Designing a minibinder for a DUF1844 domain-containing protein

The site on this bacterial DUF1844 domain-containing protein mixes greasy helical surface with polar and charged side chains. A binder has to cover the former without stranding the latter away from water, and each of its side chains must fit the space available.

Target: MSEKEQHERKLIVDEDWKEQARREAEATQAAIDAERQAQQTQMPPASFALLVQSLVSQALVALGDAVHPLTGQRQVDLEMARFHIDMLGVLEEKTKGNLSRHEENALRGWLFDLRLRYVQKREAEQAAGQSEKPAPS

Starting binder, 79 residues in three helices: SREAAIEYRKQVLGLQADVIRVARKRKRGEPIPPEDATANRMLDMFAELVGNDNLDSLERMLSQMAGLAMRQLRAVEAQ

This is the structural model for those sequences.
Amino acid sequence: MSEKEQHERKLIVDEDWKEQARREAEATQAAIDAERQAQQTQMPPASFALLVQSLVSQALVALGDAVHPLTGQRQVDLEMARFHIDMLGVLEEKTKGNLSRHEENALRGWLFDLRLRYVQKREAEQAAGQSEKPAPS
Amino acid sequence: SREAAIEYRKQVLGLQADVIRVARKRKRGEPIPPEDATANRMLDMFAELVGNDNLDSLERMLSQMAGLAMRQLRAVEAQ
């Protein structure tokens, strides 16, 4: 391998290393910020917005739709996704008539979106299972 | 298992951190790339639920939520 080729390969590796280091630094900064908030011992005030955000976040993670580069491999857990989507549905029913128009619209819209993502993900897993099915003997 | 619960909590924290990062991008007027579309939609949902689209206020509330998520992760790690 020529001296020029070795130099060019080193430059390419250096650029990949720098991009990976930048992504890790961004993730590290987010963890530092969350750590600082935890150390301040200020609990967020309880609110409907925080409750819904938490359930939606957990549903999205379970659907594999929220892969952060440093949190590892994306993994779909349809049972966990269904559970959190169903919990949002219970929340919508139990709060009926007690939400502002903005709250009602946001919850309805996200339930629709999450249910659609769930069906699409389930169909994708069923199609993958059928394509791996062995031929009949 | 304890390790699966830790990993799940890390993923939830990572998503919450992405929402905060997108809020900071929007405050700076930066474009939102496709890989941030989910976090951007979550920011929009949060603004709608709060009834407030002030990005400074939203970032503060989301940061408190991330702090809580970090405390939960640490509690699981300590078990």

All structures and binding changes here are computed by a prediction model, and none is measured. Each mutant is built on the best design so far, the incumbent, and compared with it.

The first mutant has Y to H at position 8 and T to I at position 38. Y8 touches target Q58, V61 and M80, hydrogen bonding to the Q58 backbone, and T38 touches target L60. Should the pair be adopted, the target is predicted to be held more tightly, so this becomes the incumbent. H8 hydrogen bonds to Q58 and keeps V61, while I38 rests against target D65. The larger nonpolar side chain at 38 may fit better, but either substitution could be responsible.

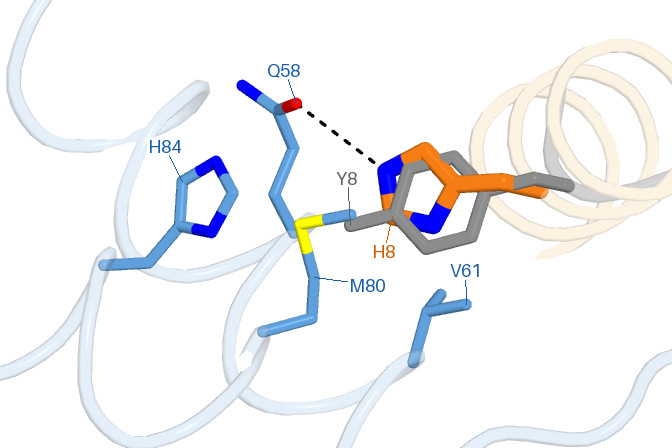
Y to H at position 8, with the old side chain gray, the new one orange, and target Q58, V61, M80 and H84 blue. Throughout, dashed lines are the polar contacts of just the one model drawn; a bond that most other predictions lack is treated as absent in the text.

Next come M to F at position 42 and M to Q at position 65. M42 lies against target Q53, S57, L60 and W110, and M65 against L50 and Q53. The predicted outcome is a destabilized complex. F42 gains target V56 but loses W110, and Q65 hydrogen bonds to Q53. A rigid ring may fit less well than methionine, or the amide may cover L50 poorly.

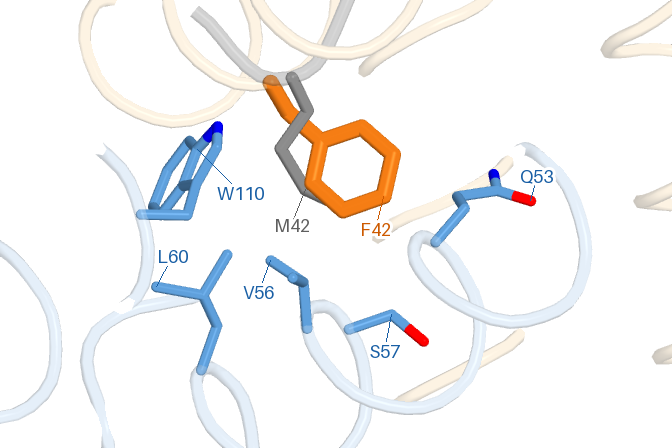
M to F at position 42, beside target Q53, V56, S57, L60 and W110.

D to Y at position 18 is paired with L to F at position 68. D18 only grazes target R23 and H68, while L68 contacts M43 and P44. Predicted affinity falls far below the incumbent's. Y18 leans on R23 and F68 keeps both of leucine's partners. The added bulk may be awkward, though the contacts do not explain so large a loss.

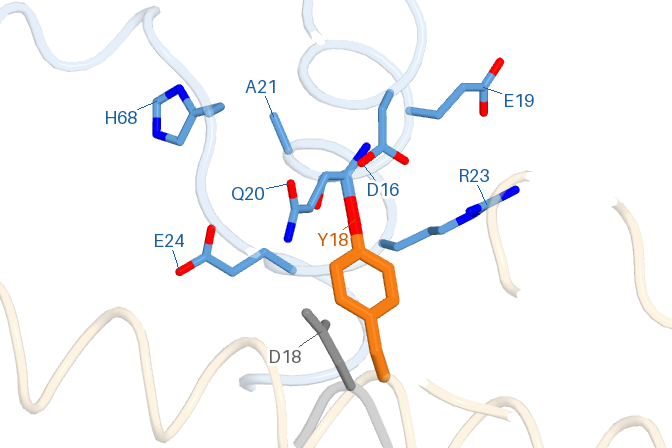
D to Y at position 18, near target E19, R23 and H68.

The next substitutions are R to Y at position 24 and R to E at position 28. R24 forms a salt bridge with target D33, and R28 has no lasting partner. This variant is no different from the incumbent in predicted binding, and is set aside. Neither new residue holds a contact, which suggests the salt bridge is dispensable.

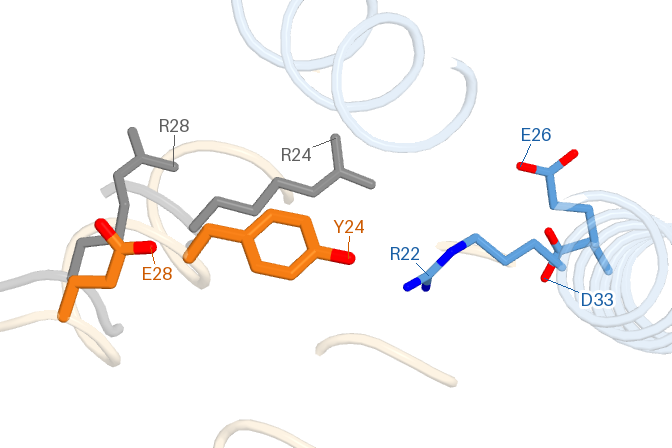
R to Y at position 24 and R to E at position 28, with target R22, E26 and D33.

L to F at position 15 comes with L to M at position 49. L15 touches target S57, L60 and A66, and L49 nestles among F48, A49, V52, E103 and A106. The model gives essentially unaltered binding, so the incumbent stays. F15 keeps the same partners and M49 keeps all but E103, probably because both preserve nonpolar character.

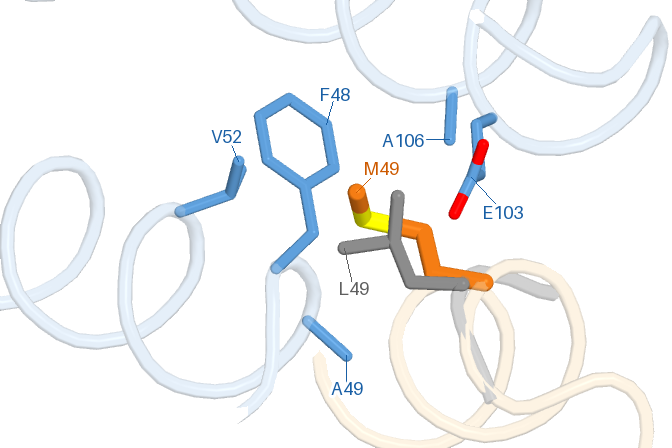
L to M at position 49, among target F48, A49, V52, E103 and A106.

Another mutant has R to Y at position 21 and R to Q at position 28. R21 touches target E26 but lies near the like-charged R23, and R28 is unengaged. As for this pair, the binder is expected to bind about as well as before, and neither is kept. Y21 covers E26 and A30, and Q28 stays free. Removing the repulsion apparently buys little.

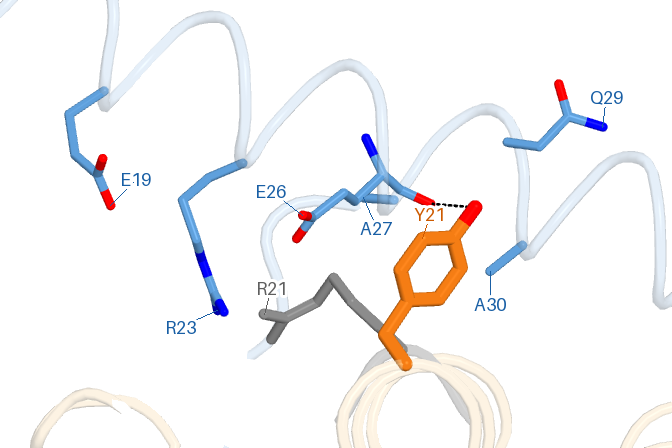
R to Y at position 21, near target R23, E26 and A30.

M to T at position 42 is combined with E to A at position 48. M42 spans target Q53, S57, L60 and W110, and E48 touches A106 and hydrogen bonds to H102. Should these be adopted, the modelled hold on the target would weaken. Both new side chains merely brush the surface, probably being too short to reach it properly.

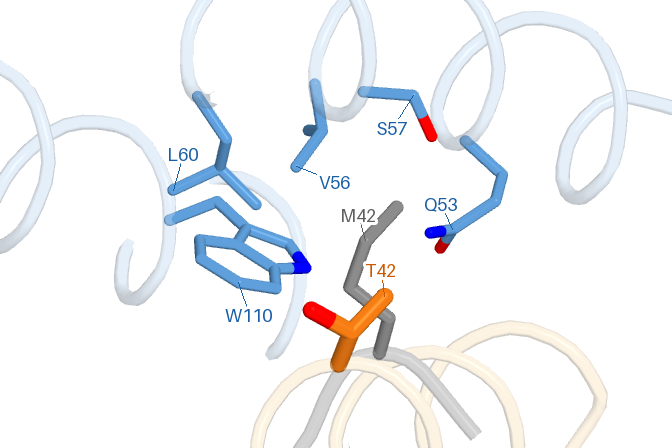
M to T at position 42, facing target Q53, S57, L60 and W110.

Next are L to E at position 49 and M to L at position 65. L49 occupies the pocket around target F48, V52 and A106, and M65 touches L50 and Q53. The computed result is a less stable complex. E49 leaves those pocket contacts for target S47 and A49 and sits near the like-charged E103, while L65 retains only L50. A carboxylate likely suits this greasy, acid-edged pocket poorly.

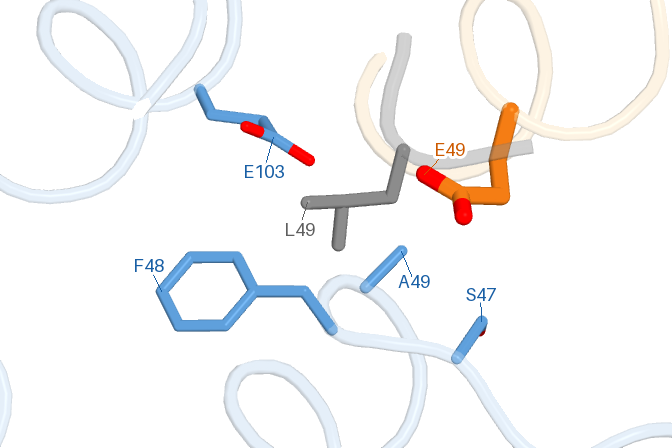
L to E at position 49, with the old binder laid onto the new pose, near target S47, F48, A49 and E103.

G to H at position 14 accompanies M to H at position 42. G14 skims target H68, and M42 contacts Q53, S57, L60 and W110. Predicted affinity is greatly diminished. H14 finds no partner, while H42 keeps methionine's neighbors and hydrogen bonds to Q53. Elsewhere, binder H8 and Q11 lose their hydrogen bonds. A ring at either position may disturb how the helices settle.

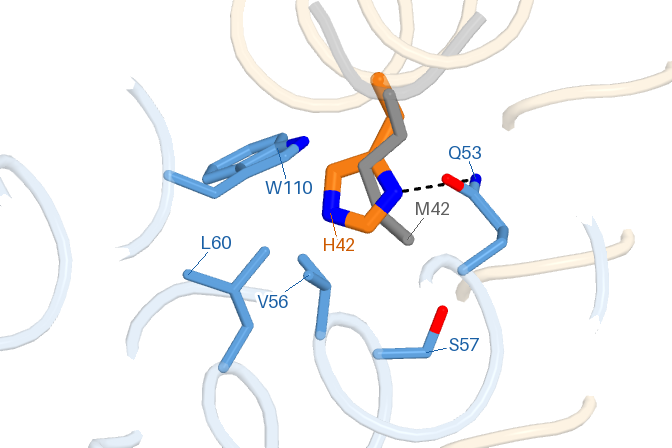
M to H at position 42, beside target Q53, S57, L60 and W110.

R to K at position 21 is tried with L to F at position 49. R21 touches target E26, and L49 fills the pocket between F48 and A106. This variant is predicted to be a weaker binder than the incumbent. K21 still meets E26. F49 adds target L107, but binder E48 loses A106, so the ring may be too bulky despite its extra contact.

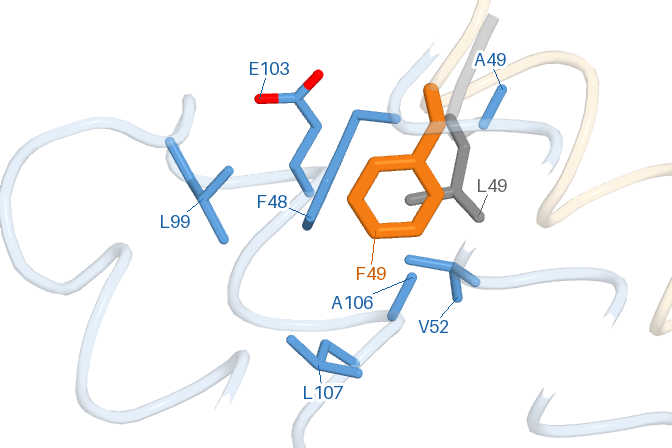
L to F at position 49, among target F48, V52, A106 and L107.

The following mutant has Q to L at position 16 and I to T at position 38. Q16 hydrogen bonds to target S57, and I38 rests on D65. The model predicts impaired binding. L16 cannot make that bond, and T38 is only in glancing contact with target L60, D65 and R117. This fits a preference for isoleucine at 38, although the lost bond could account for it too.

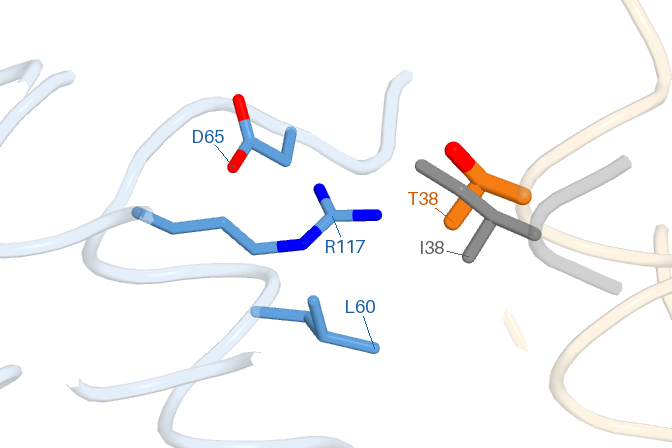
I to T at position 38, near target L60, D65 and R117.

Two loop substitutions follow, E to D at positions 30 and 35. E30 has no lasting contact, and E35 lies near the like-charged target E19. Here the binder ends up with about the same predicted binding, and the incumbent stands. D30 grazes target R22 and D35 is free, so shortening these peripheral acids seems to matter little.

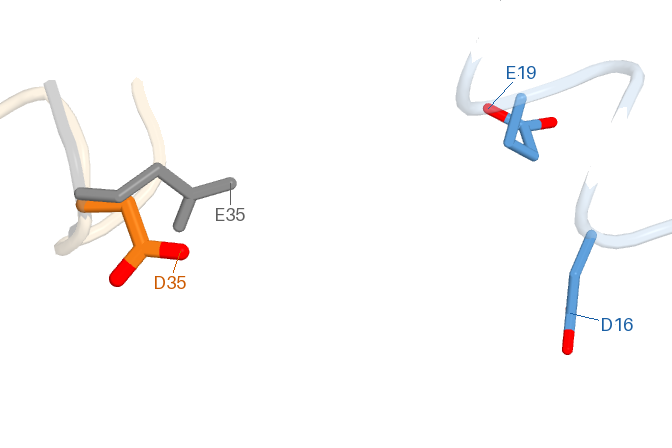
E to D at position 35, with target D16 and E19.

M to E at position 42 is joined by F to M at position 46. M42 touches target Q53, S57, L60 and W110, and F46 touches A49 and Q53. Were they adopted, the target should be held equally tightly according to the model, so they are dropped. E42 hydrogen bonds to Q53 and S57 while still reaching L60 and W110, and M46 keeps both partners. Position 42 may care more about length and flexibility than about being nonpolar.

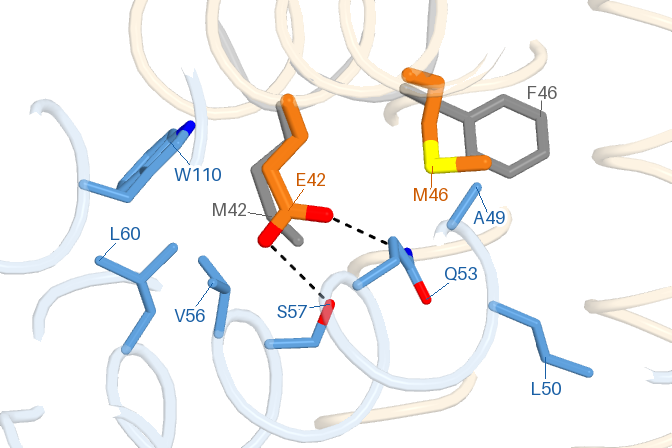
M to E at position 42 and F to M at position 46, with target A49, Q53, S57, L60 and W110.

Next come Q to G at position 11 and M to G at position 45. Q11 touches target V61 and hydrogen bonds to the Q73 backbone, and M45 contacts Q53, V56 and W110. The pair is predicted to stabilize the complex and becomes the incumbent. The glycines make little contact, but binder E48 and L49 gain backbone hydrogen bonds with target H102, and E48 reaches N105. Glycine usually costs helix stability, yet removing bulk may let the second helix seat more closely. Neither substitution can be credited alone.

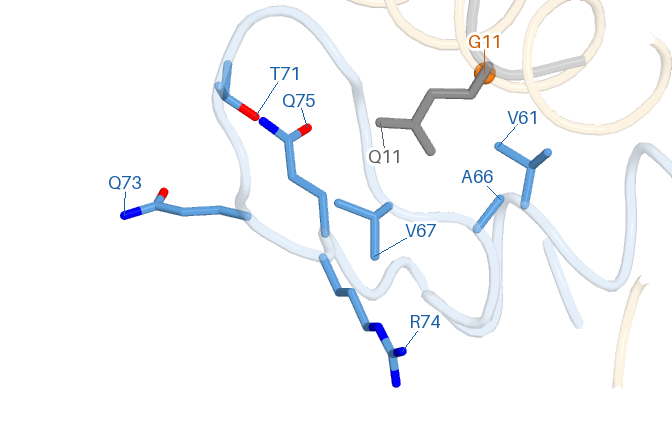
Q to G at position 11, near target V61, A66 and Q73.

On that background, I to E at position 38 is paired with L to N at position 49. I38 touches target D65, and L49 contacts F48, A49, V52 and A106, with a backbone bond to H102. Predicted affinity drops sharply. E38 forms a salt bridge with target R117, but N49 loses F48, V52 and the H102 bond. The new ion pair probably cannot make up for the lost nonpolar contact.

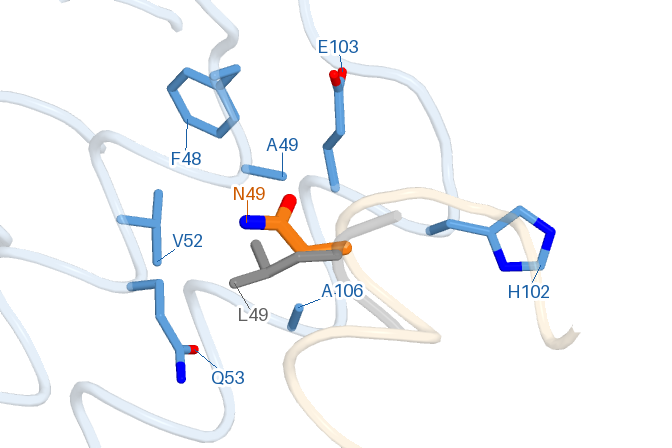
L to N at position 49, among target F48, A49, V52, H102 and A106.

R to I at position 28 comes with F to R at position 46. In this incumbent R28 forms a salt bridge with target E26, and F46 covers A49, L50 and Q53. The variant is a weaker predicted binder. I28 makes no contact, R46 keeps only Q53, and both backbone bonds to target H102 disappear. Position 28 tolerated earlier changes, though without a salt bridge to lose, so placing a charge over the nonpolar patch is the likelier cause.

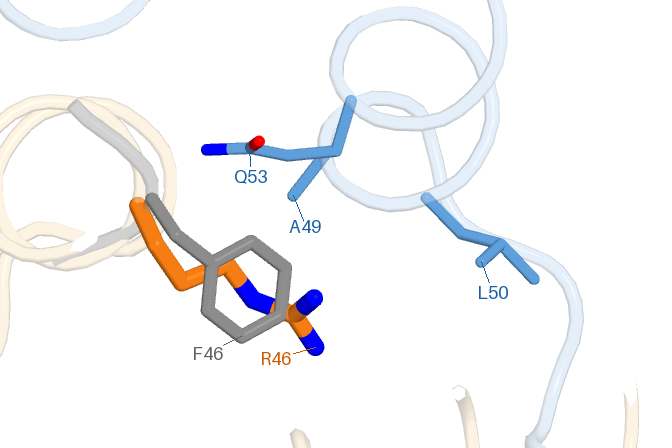
F to R at position 46, beside target A49, L50 and Q53.

K to A at position 25 is combined with M to R at position 70. K25 brushes target E26, and M70 lies along A34, E35 and A38. Modelled binding is essentially unaltered, and the incumbent remains. A25 is free, while R70 keeps both alanines and forms a salt bridge with E35. An exposed ion pair may gain little over solvation by water.

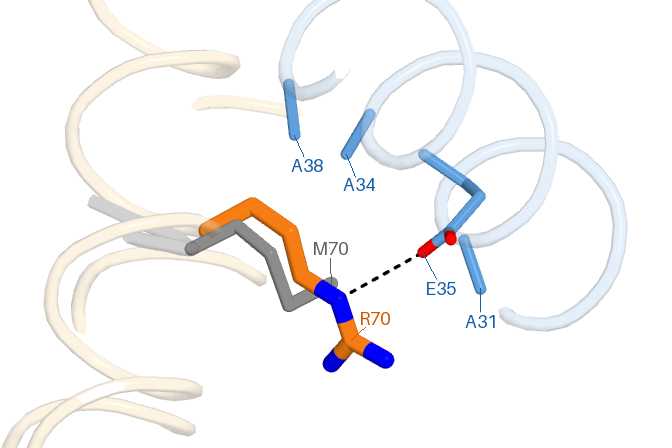
M to R at position 70, along target A31, A34, E35 and A38.

The best design overall carries Y to H at position 8, Q to G at position 11, T to I at position 38 and M to G at position 45. It is predicted to bind far better than the start, with a confidently modelled interface.

Final binder: SREAAIEHRKGVLGLQADVIRVARKRKRGEPIPPEDAIANRMLDGFAELVGNDNLDSLERMLSQMAGLAMRQLRAVEAQ

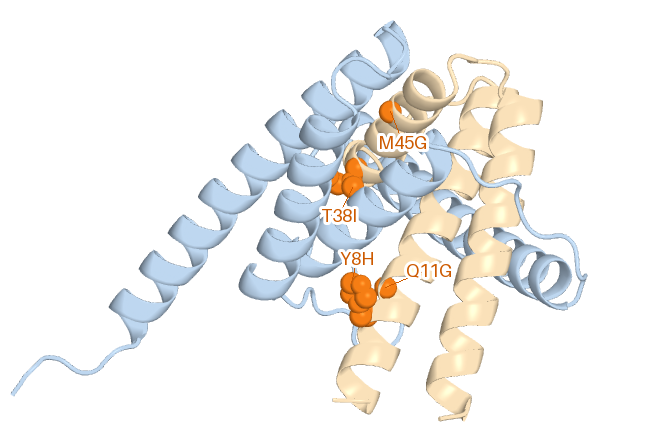
The final complex, with the target pale blue, the binder pale orange, and side chains that differ from the start as orange spheres.

Because the substitutions came in pairs, preferences at single positions are inferences. The predictions favor an interface centered on the binder's second helix. Position 49 wants leucine or methionine for the pocket at target F48, V52 and A106, and position 46 wants phenylalanine or methionine over target A49 and Q53. Position 42 suits a long, flexible side chain reaching target L60 and W110, and position 38 does best with isoleucine. Glycines at 11 and 45 are favored together, with backbone bonds from binder 48 and 49 to target H102. On the flanks, the predictions support keeping H8 at target Q58, Q16 at S57, M65 at L50 and L68 at M43 and P44. They disfavor polar or aromatic residues at 49, arginine at 46, rings or short side chains at 42, and aromatics at 18 and 68 together. Adding or removing salt bridges at the rim brings little predicted change.